Side-chain variants of a nanobody against the acetylase RimI

An exposed strand edge offers backbone hydrogen bonds, a glycine-rich loop offers few side chains to grip, and helices that mix hydrophobic and charged groups present conflicting chemistries. A binder meets all three at this site on the ribosomal protein S18 acetylase RimI from Hyphomicrobiales. All structures and binding effects described here are computed, not measured.

Target sequence: MSAVVIDIRYAEHSDATAIADVHERSWSEAYAGILPAVALRQMVARHGPRHWVEVIGRRRNVLVLEVGGVIAGYATFGVARQRSHARTAEIYELYLLPEYQGIGGGRLLFEETCRTLKERGFTRLIVRALTENARALEFYERRGGEIRSMAQTLFGERRMPVAVFSFKL

Starting nanobody (VHH): QLQLVESGGGLVQAGGSMRLSCAASGFSDSDQFGWHRQAPGKQRELVAQIWGGSSMYDDSVKGRFTISRDNTKNTVYLQMNSLKVEDTAVYYCAALKKEGSNYVLYWGQGTQVTVSS

Computed backbone of the complex, before any changes:
């Protein structure tokens, strides 16, 4: 029997390169065959280490999942971007390296993000997931999310349908 | 003492069935358990997980495999039906346990499953 410690903490600037790697690899795995290849490459290119240094430096709105010293996932969150009920938060991104999916890390990262948002006084959470991303839909349904509406989001120049999940905090 | 000990692996013909057991000594019903597998030359991948009465399955095994837990025996099972050659792998029991302020992921030693055509 072997054991690996899992830690969930705020991202630091030194994590930027590792987070960029998680973004690239998780998006390549999740969205190959769903999004056009050129658009996917452009999105990945815009989310390199310099982007993450900027995002991390603004606010404490990025958590990382660390598994045995490896940055295996991250979540970004904040105030809901669309006008909604007061005290509504949003998870903008939640991704794990493919080889670290299915070990409970996604659930832990989601739960810690919810705990963080609840401590900040938010009472509701929304998450947008592409309707073609069955894994994400199943994940949020299993976390108790209820689909409140359907919307669209831009990925590159293409409009993609999303399900908008809602959670009580 | 915490232990994860897999058993029940072996050789089986395609289309057949097999049940794996994971003796999870020292773990509680609040811990999350899973079965993962690793085929030669591939990364370890999720097969199934169970937590709080809910189960989740990889798409490749949905409808064929069932994870379950017997809390009285502290044992986690993986029932595998309609086995295919591509199910050949070393199968690992995993447990995710909160210890103090941290979570710890535990892995068993693995048990070999070989599906012959």
């Amino acid at each position: 029997m072997s054991a690996v410690v899992i830690d969930i903490r705020y991202a630091e600037h030194s994590d930027a390169t590792a987070i960029a790697d998680v973004h690239e690899r998780s998006w390549s795995e999740a969205y190959a065959g769903i999004l056009p290849a050129v658009a996917l490459r452009q999105m990945v290119a815009r989310h390199g280490p310099r982007h993450w240094v900027e995002v991390i430096g603004r606010r404490r709105n990025v958590l990382v999942l660390e598994v045995g010293g490896v940055i295996a996932g991250y979540a970004t969150f904040g105030v809901a971007r669309q006008r909604s009920h007061a005290r509504t938060a949003e998870i903008y991104e939640l991704y794990l390296l493919p080889e670290y999916q299915g070990i409970g890390g996604g659930r832990l990262l989601f739960e810690e993000t919810c705990r963080t948002l609840k401590e900040r006084g938010f009472t509701r959470l929304i998450v947008r997931a592409l309707t073609e991303n069955a894994r994400a839909l199943e994940f949020y349904e299993r976390r108790g999310g209820e689909i409140r509406s359907m919307a669209q989001t831009l990925f590159g120049e293409r409009r993609m349908p999303v399900a908008v999940f809602s959670f009580k905090l | 003492q915490l232990q994860l000990v897999e058993s029940g692996g072996g050789l089986v013909q395609a289309g057949g069935s097999m049940r794996l057991s994971c003796a999870a000594s020292g773990f509680s019903d609040s811990d999350q358990f899973g079965w993962h597998r690793q085929a030669p030359g591939k990364q370890r991948e999720l097969v199934a997980q169970i937590w709080g009465g809910s189960s989740m399955y990889d798409d490749s095994v949905k409808g064929r495999f069932t994870i379950s837990r017997d809390n009285t025996k502290n044992t986690v099972y993986l029932q595998m039906n309609s086995l295919k050659v591509e199910d050949t792998a070393v199968y690992y029991c995993a447990a995710l346990k909160k210890e103090g302020s941290n979570y710890v992921l535990y892995w068993g030693q693995g048990t070999q499953v070989t599906v012959s055509s």

Numbering is sequential along each chain, not an antibody scheme, and residues belong to the binder unless marked as the target's. In the starting model, CDR3 and framework residue W107 pair with the target's N-terminal strand, while CDR1 and CDR2 reach target R107 and R142. Each variant is made from and compared with the incumbent, the best design so far.

(1) The variant with edits L96W and Y103F shows a large loss of predicted affinity. In the incumbent's CDR3, L96 rests on target G104 and L108, and Y103 also touches target L108. The variant cannot be placed reliably on the target. Tryptophan may crowd the leucine's space, but the edits are not tested separately.

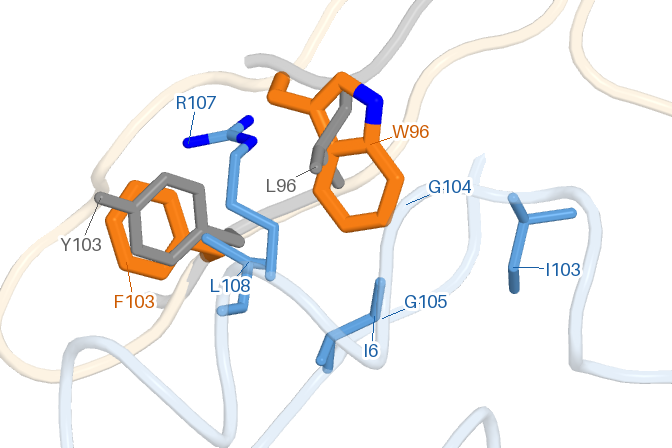
L96W and Y103F near target I6, G104 and L108, with old side chains gray, new ones orange and target residues blue. Only one of the repeated predictions is pictured each time, with dashes for its possible hydrogen bonds; the discussion ignores those that don't recur across predictions.

(2) Introduced into the binder, Y106V severely compromises predicted affinity. Y106, in CDR3, covers target M1 and A3, whereas the valine variant yields no dependable complex. A short, branched side chain probably cannot span the surface that the ring covers.

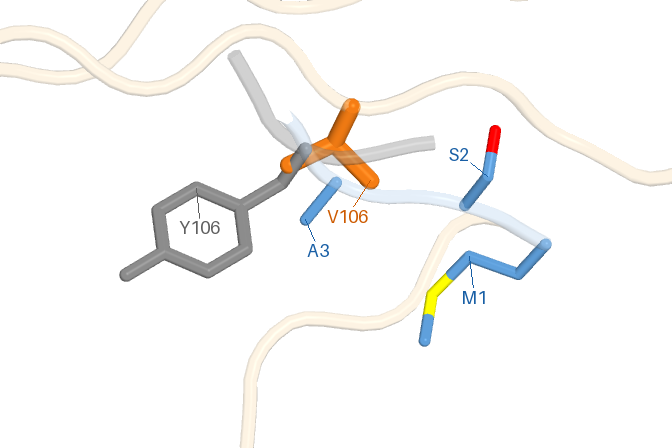
Y106V beside target M1, S2 and A3.

(3) For Y103R, the computed binding verdict is unfavorable. Arginine keeps the backbone hydrogen bond to target I6 but loses the tyrosine's contact with target L108. A charged group is plausibly a poorer neighbor for that leucine than an aromatic ring.

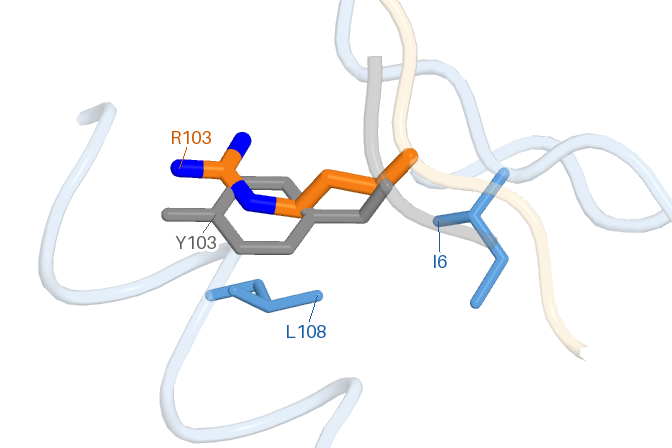
Y103R with target I6 and L108.

(4) With V104D and Y106W, binding is expected to be far looser than the incumbent's. Both original CDR3 residues touch target A3, and the variant has no convincing bound arrangement. Aspartate generally suits strands and nonpolar surfaces poorly, although this pair alone cannot assign the loss.

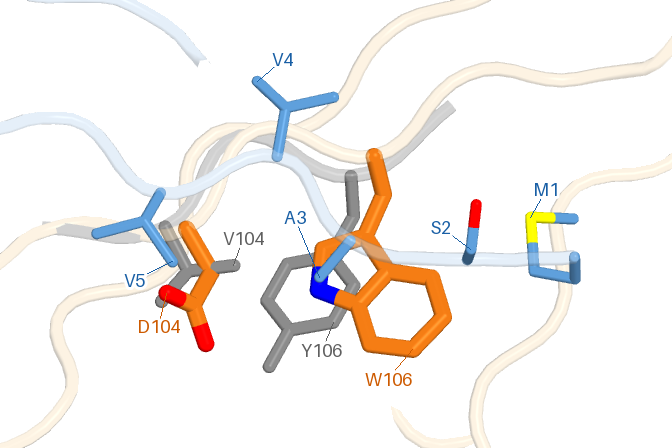
V104D and Y106W along target residues M1 to V5.

(5) Y106F appears to have essentially no effect on modelled binding. Phenylalanine lies against target M1 and A3 as tyrosine does, suggesting that the ring matters and the hydroxyl adds little. The starting design remains the incumbent.

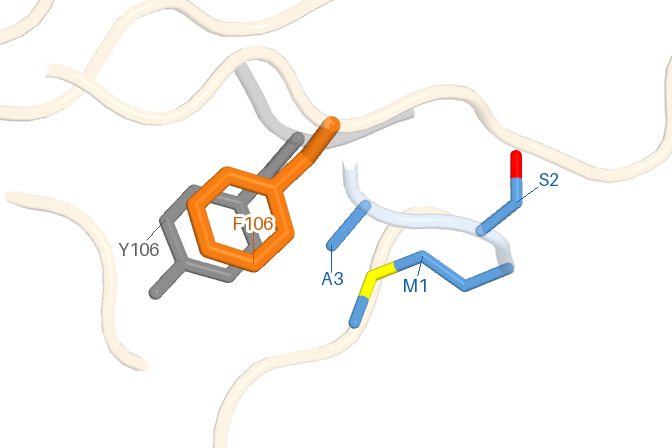
Y106F beside target M1, S2 and A3.

(6) In the variant combining W51Y and L96F, predicted recognition of the target is far poorer than in the incumbent. W51, in CDR2, originally lies against target R107, and L96 against target G104 and L108; the new contacts cannot be assigned with confidence. As in variant 1, an aromatic ring at position 96 is a possible cause, confounded by a second edit.

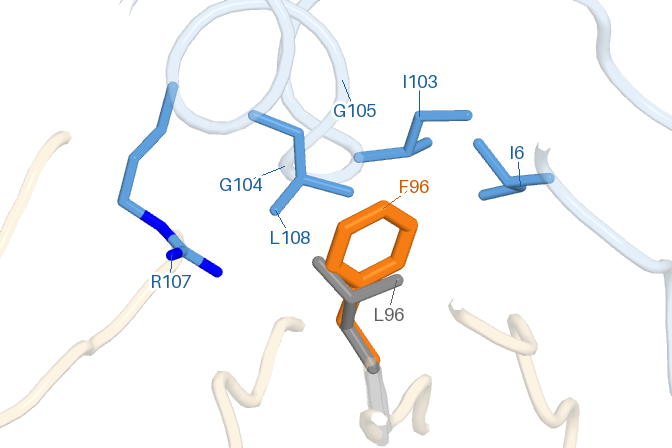
L96F near target G104, R107 and L108.

(7) The variant with W51R and Y106W shows a gain in predicted affinity. W106 keeps the contacts with target M1 and A3, and S54 gains a hydrogen bond to target R142. R51 still leans on target R107 but brings positive charge close to target R107 and R143, so the contacts do not readily explain the gain. Both edits are carried forward, with neither credited alone.

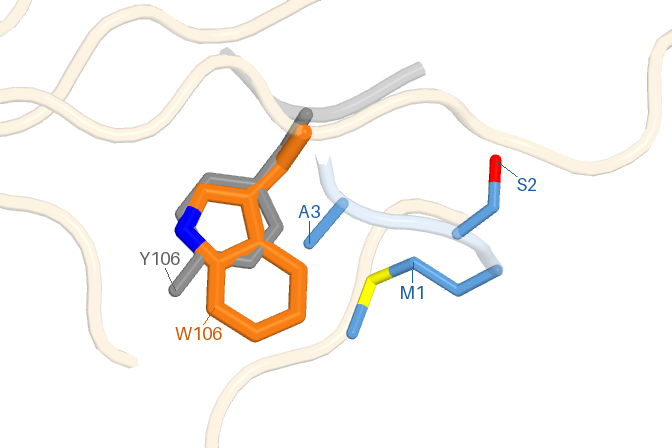
Y106W beside target M1, S2 and A3.

(8) Introduced into the new incumbent, N102M improves computed affinity. Asparagine at this CDR3 position touches target V5, while methionine reaches both target V5 and D7. The longer, less polar side chain may cover the strand more fully. The edit is retained.

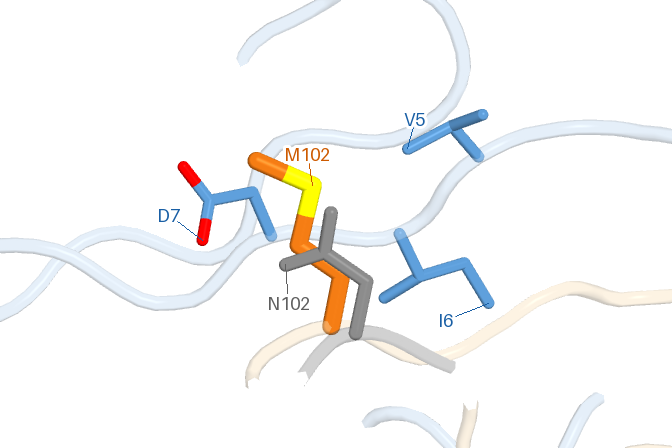
N102M along target V5, I6 and D7.

(9) For R51E, the predicted verdict is unfavorable. In the current incumbent's model, R51 lies against target R107 and forms a salt bridge with target E111. Glutamate bridges to target R107 instead, while the S55 backbone hydrogen bond to target R142 and the M102 contact with target D7 disappear. These losses may outweigh the relief of charge repulsion.

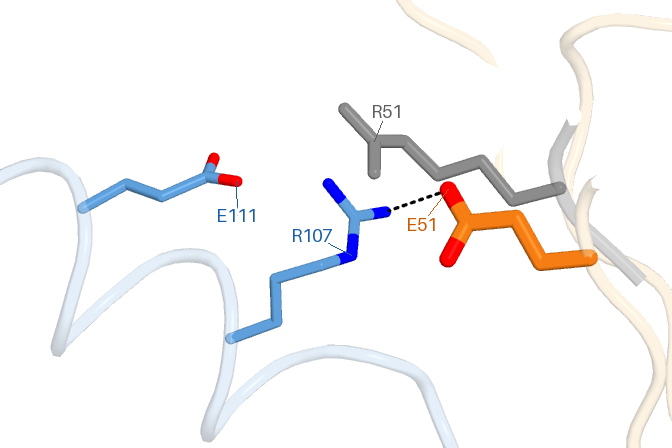
R51E with target R107 and E111.

(10) With Y103D, binding is expected to be looser than the incumbent's. Aspartate preserves the backbone bond to target I6 and still touches target L108. Elsewhere, D58 gains a salt bridge with target R135 and L105 meets target I6, but M102 leaves target D7. The cost plausibly comes from placing a carboxylate against a hydrophobic side chain.

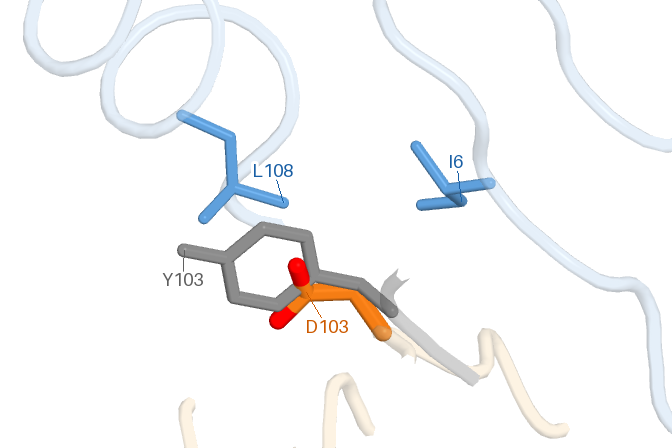
Y103D with target I6 and L108.

(11) R51Y appears to improve modelled binding to the target. Tyrosine both lies against target R107 and hydrogen-bonds to it, without arginine's charge repulsion. This apparently outweighs losing the salt bridge to target E111 and a contact between H36 and target I103. Y51 is carried forward, and its success here points toward L96F as the liability in variant 6.

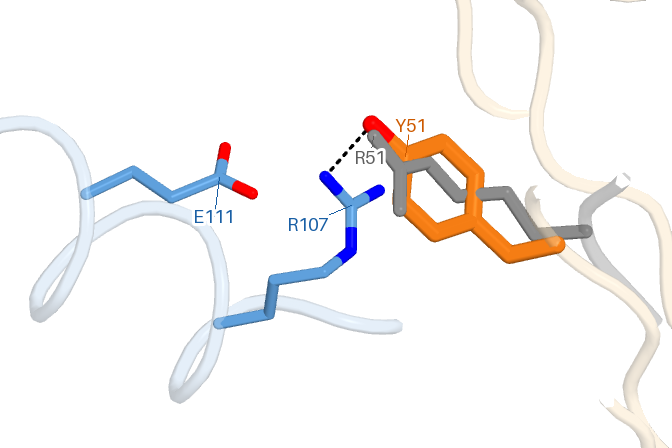
R51Y with target R107 and E111.

(12) In the W106Y variant, predicted recognition is about equal to that of the incumbent, which keeps W106. Either ring covers target M1 and A3. This parity suggests that position 51 drives the gain in variant 7 and V104D the loss in variant 4, although the backgrounds differ.

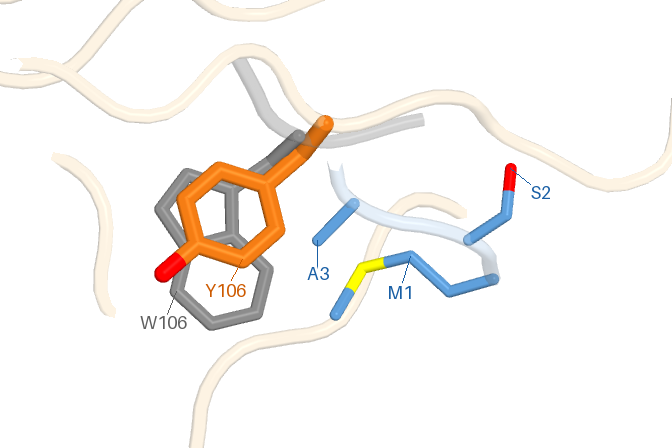
W106Y beside target M1, S2 and A3.

(13) The Y103R variant, now built on the current incumbent, shows a large loss of predicted affinity. Arginine keeps its contacts with target I6 and L108 this time, so merely touching the leucine seems insufficient. Q32 and Q49 lose hydrogen bonds to the backbone of target I103 and G102, respectively, and M102 leaves target D7. New contacts, including a salt bridge from K62 to target E138, apparently do not compensate.

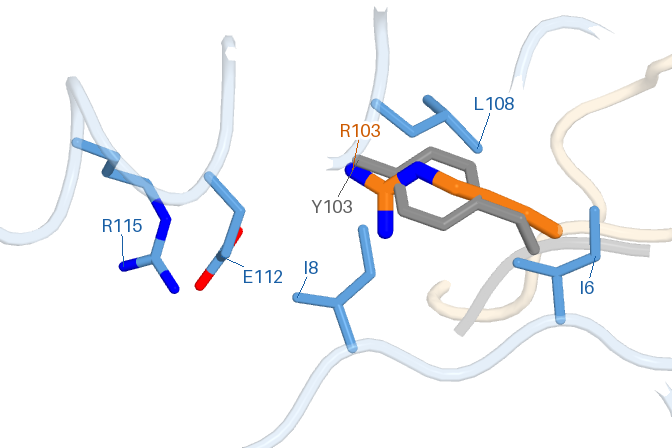
Y103R among target I6, I8, L108, E112 and R115.

(14) Introduced into CDR1, Q32V severely compromises computed affinity. Glutamine hydrogen-bonds to target R107 and to the backbone of target I103, and a valine side chain can do neither. Losing these bonds is a likely cause, though the variant's modelled complex is too uncertain to confirm it.

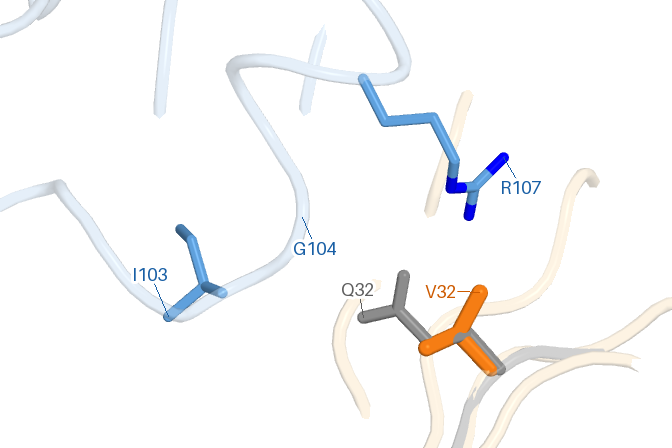
Q32V, laid onto the earlier design's pose, with target I103, G104 and R107.

(15) For V104N, the computed verdict is strongly unfavorable. Valine sits against target A3, whereas asparagine only grazes target A3, V4 and V5. Q32 also loses its bond to target I103, although K62 and W107 gain contacts. Valine's nonpolar, beta-branched side chain probably supports the strand pairing, consistent with variant 4.

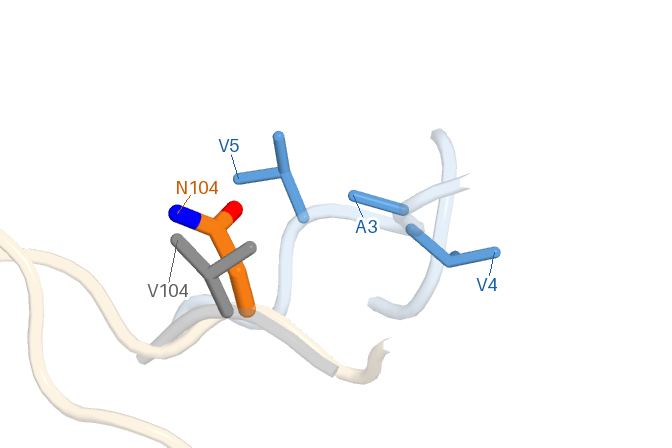
V104N along target A3, V4 and V5.

(16) With Q32V and W106Y together, binding is expected to be far looser than the incumbent's. The edits remove the amide bonded to target I103 and R107 and exchange the ring over target M1 and A3, and no reliable complex emerges. Variants 12 and 14 test each edit alone and implicate Q32V.

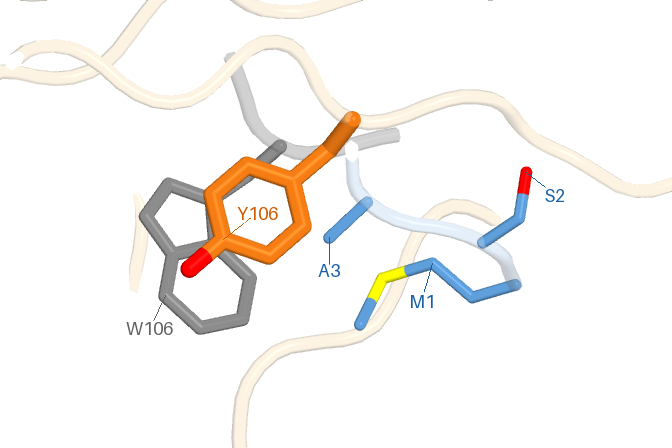
W106Y beside target M1, S2 and A3.

The best design is variant 11, which differs from the start by W51Y, N102M and Y106W. It is predicted to bind far better than the start, with a confidently modelled interface.

Final sequence: QLQLVESGGGLVQAGGSMRLSCAASGFSDSDQFGWHRQAPGKQRELVAQIYGGSSMYDDSVKGRFTISRDNTKNTVYLQMNSLKVEDTAVYYCAALKKEGSMYVLWWGQGTQVTVSS

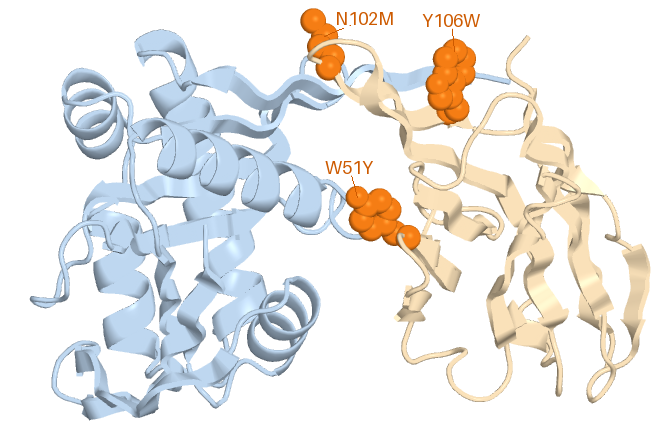
The whole final complex, with the target pale blue, the binder pale orange and side chains that differ from the start as orange spheres.

The predictions favor a binder that extends the target's sheet, with backbone bonds from Y103, L105 and W107 to target I6, V4 and S2. Along this strand they prefer methionine over asparagine at 102, tyrosine at 103 against target L108, valine at 104 against target A3, and phenylalanine, tyrosine or tryptophan at 106 over target M1 and A3. Around target R107 they favor neutral hydrogen-bonding partners: glutamine at 32, which also reaches the target's loop backbone, and tyrosine at 51, which combines packing with a hydrogen bond.

They disfavor either charge at 103, small polar residues at 104, valine at 32 or 106, and glutamate at 51 despite its salt bridge. Leucine remains the safer choice at 96, beside target G104 and L108, where aromatic rings are suspect but are tested only alongside other edits.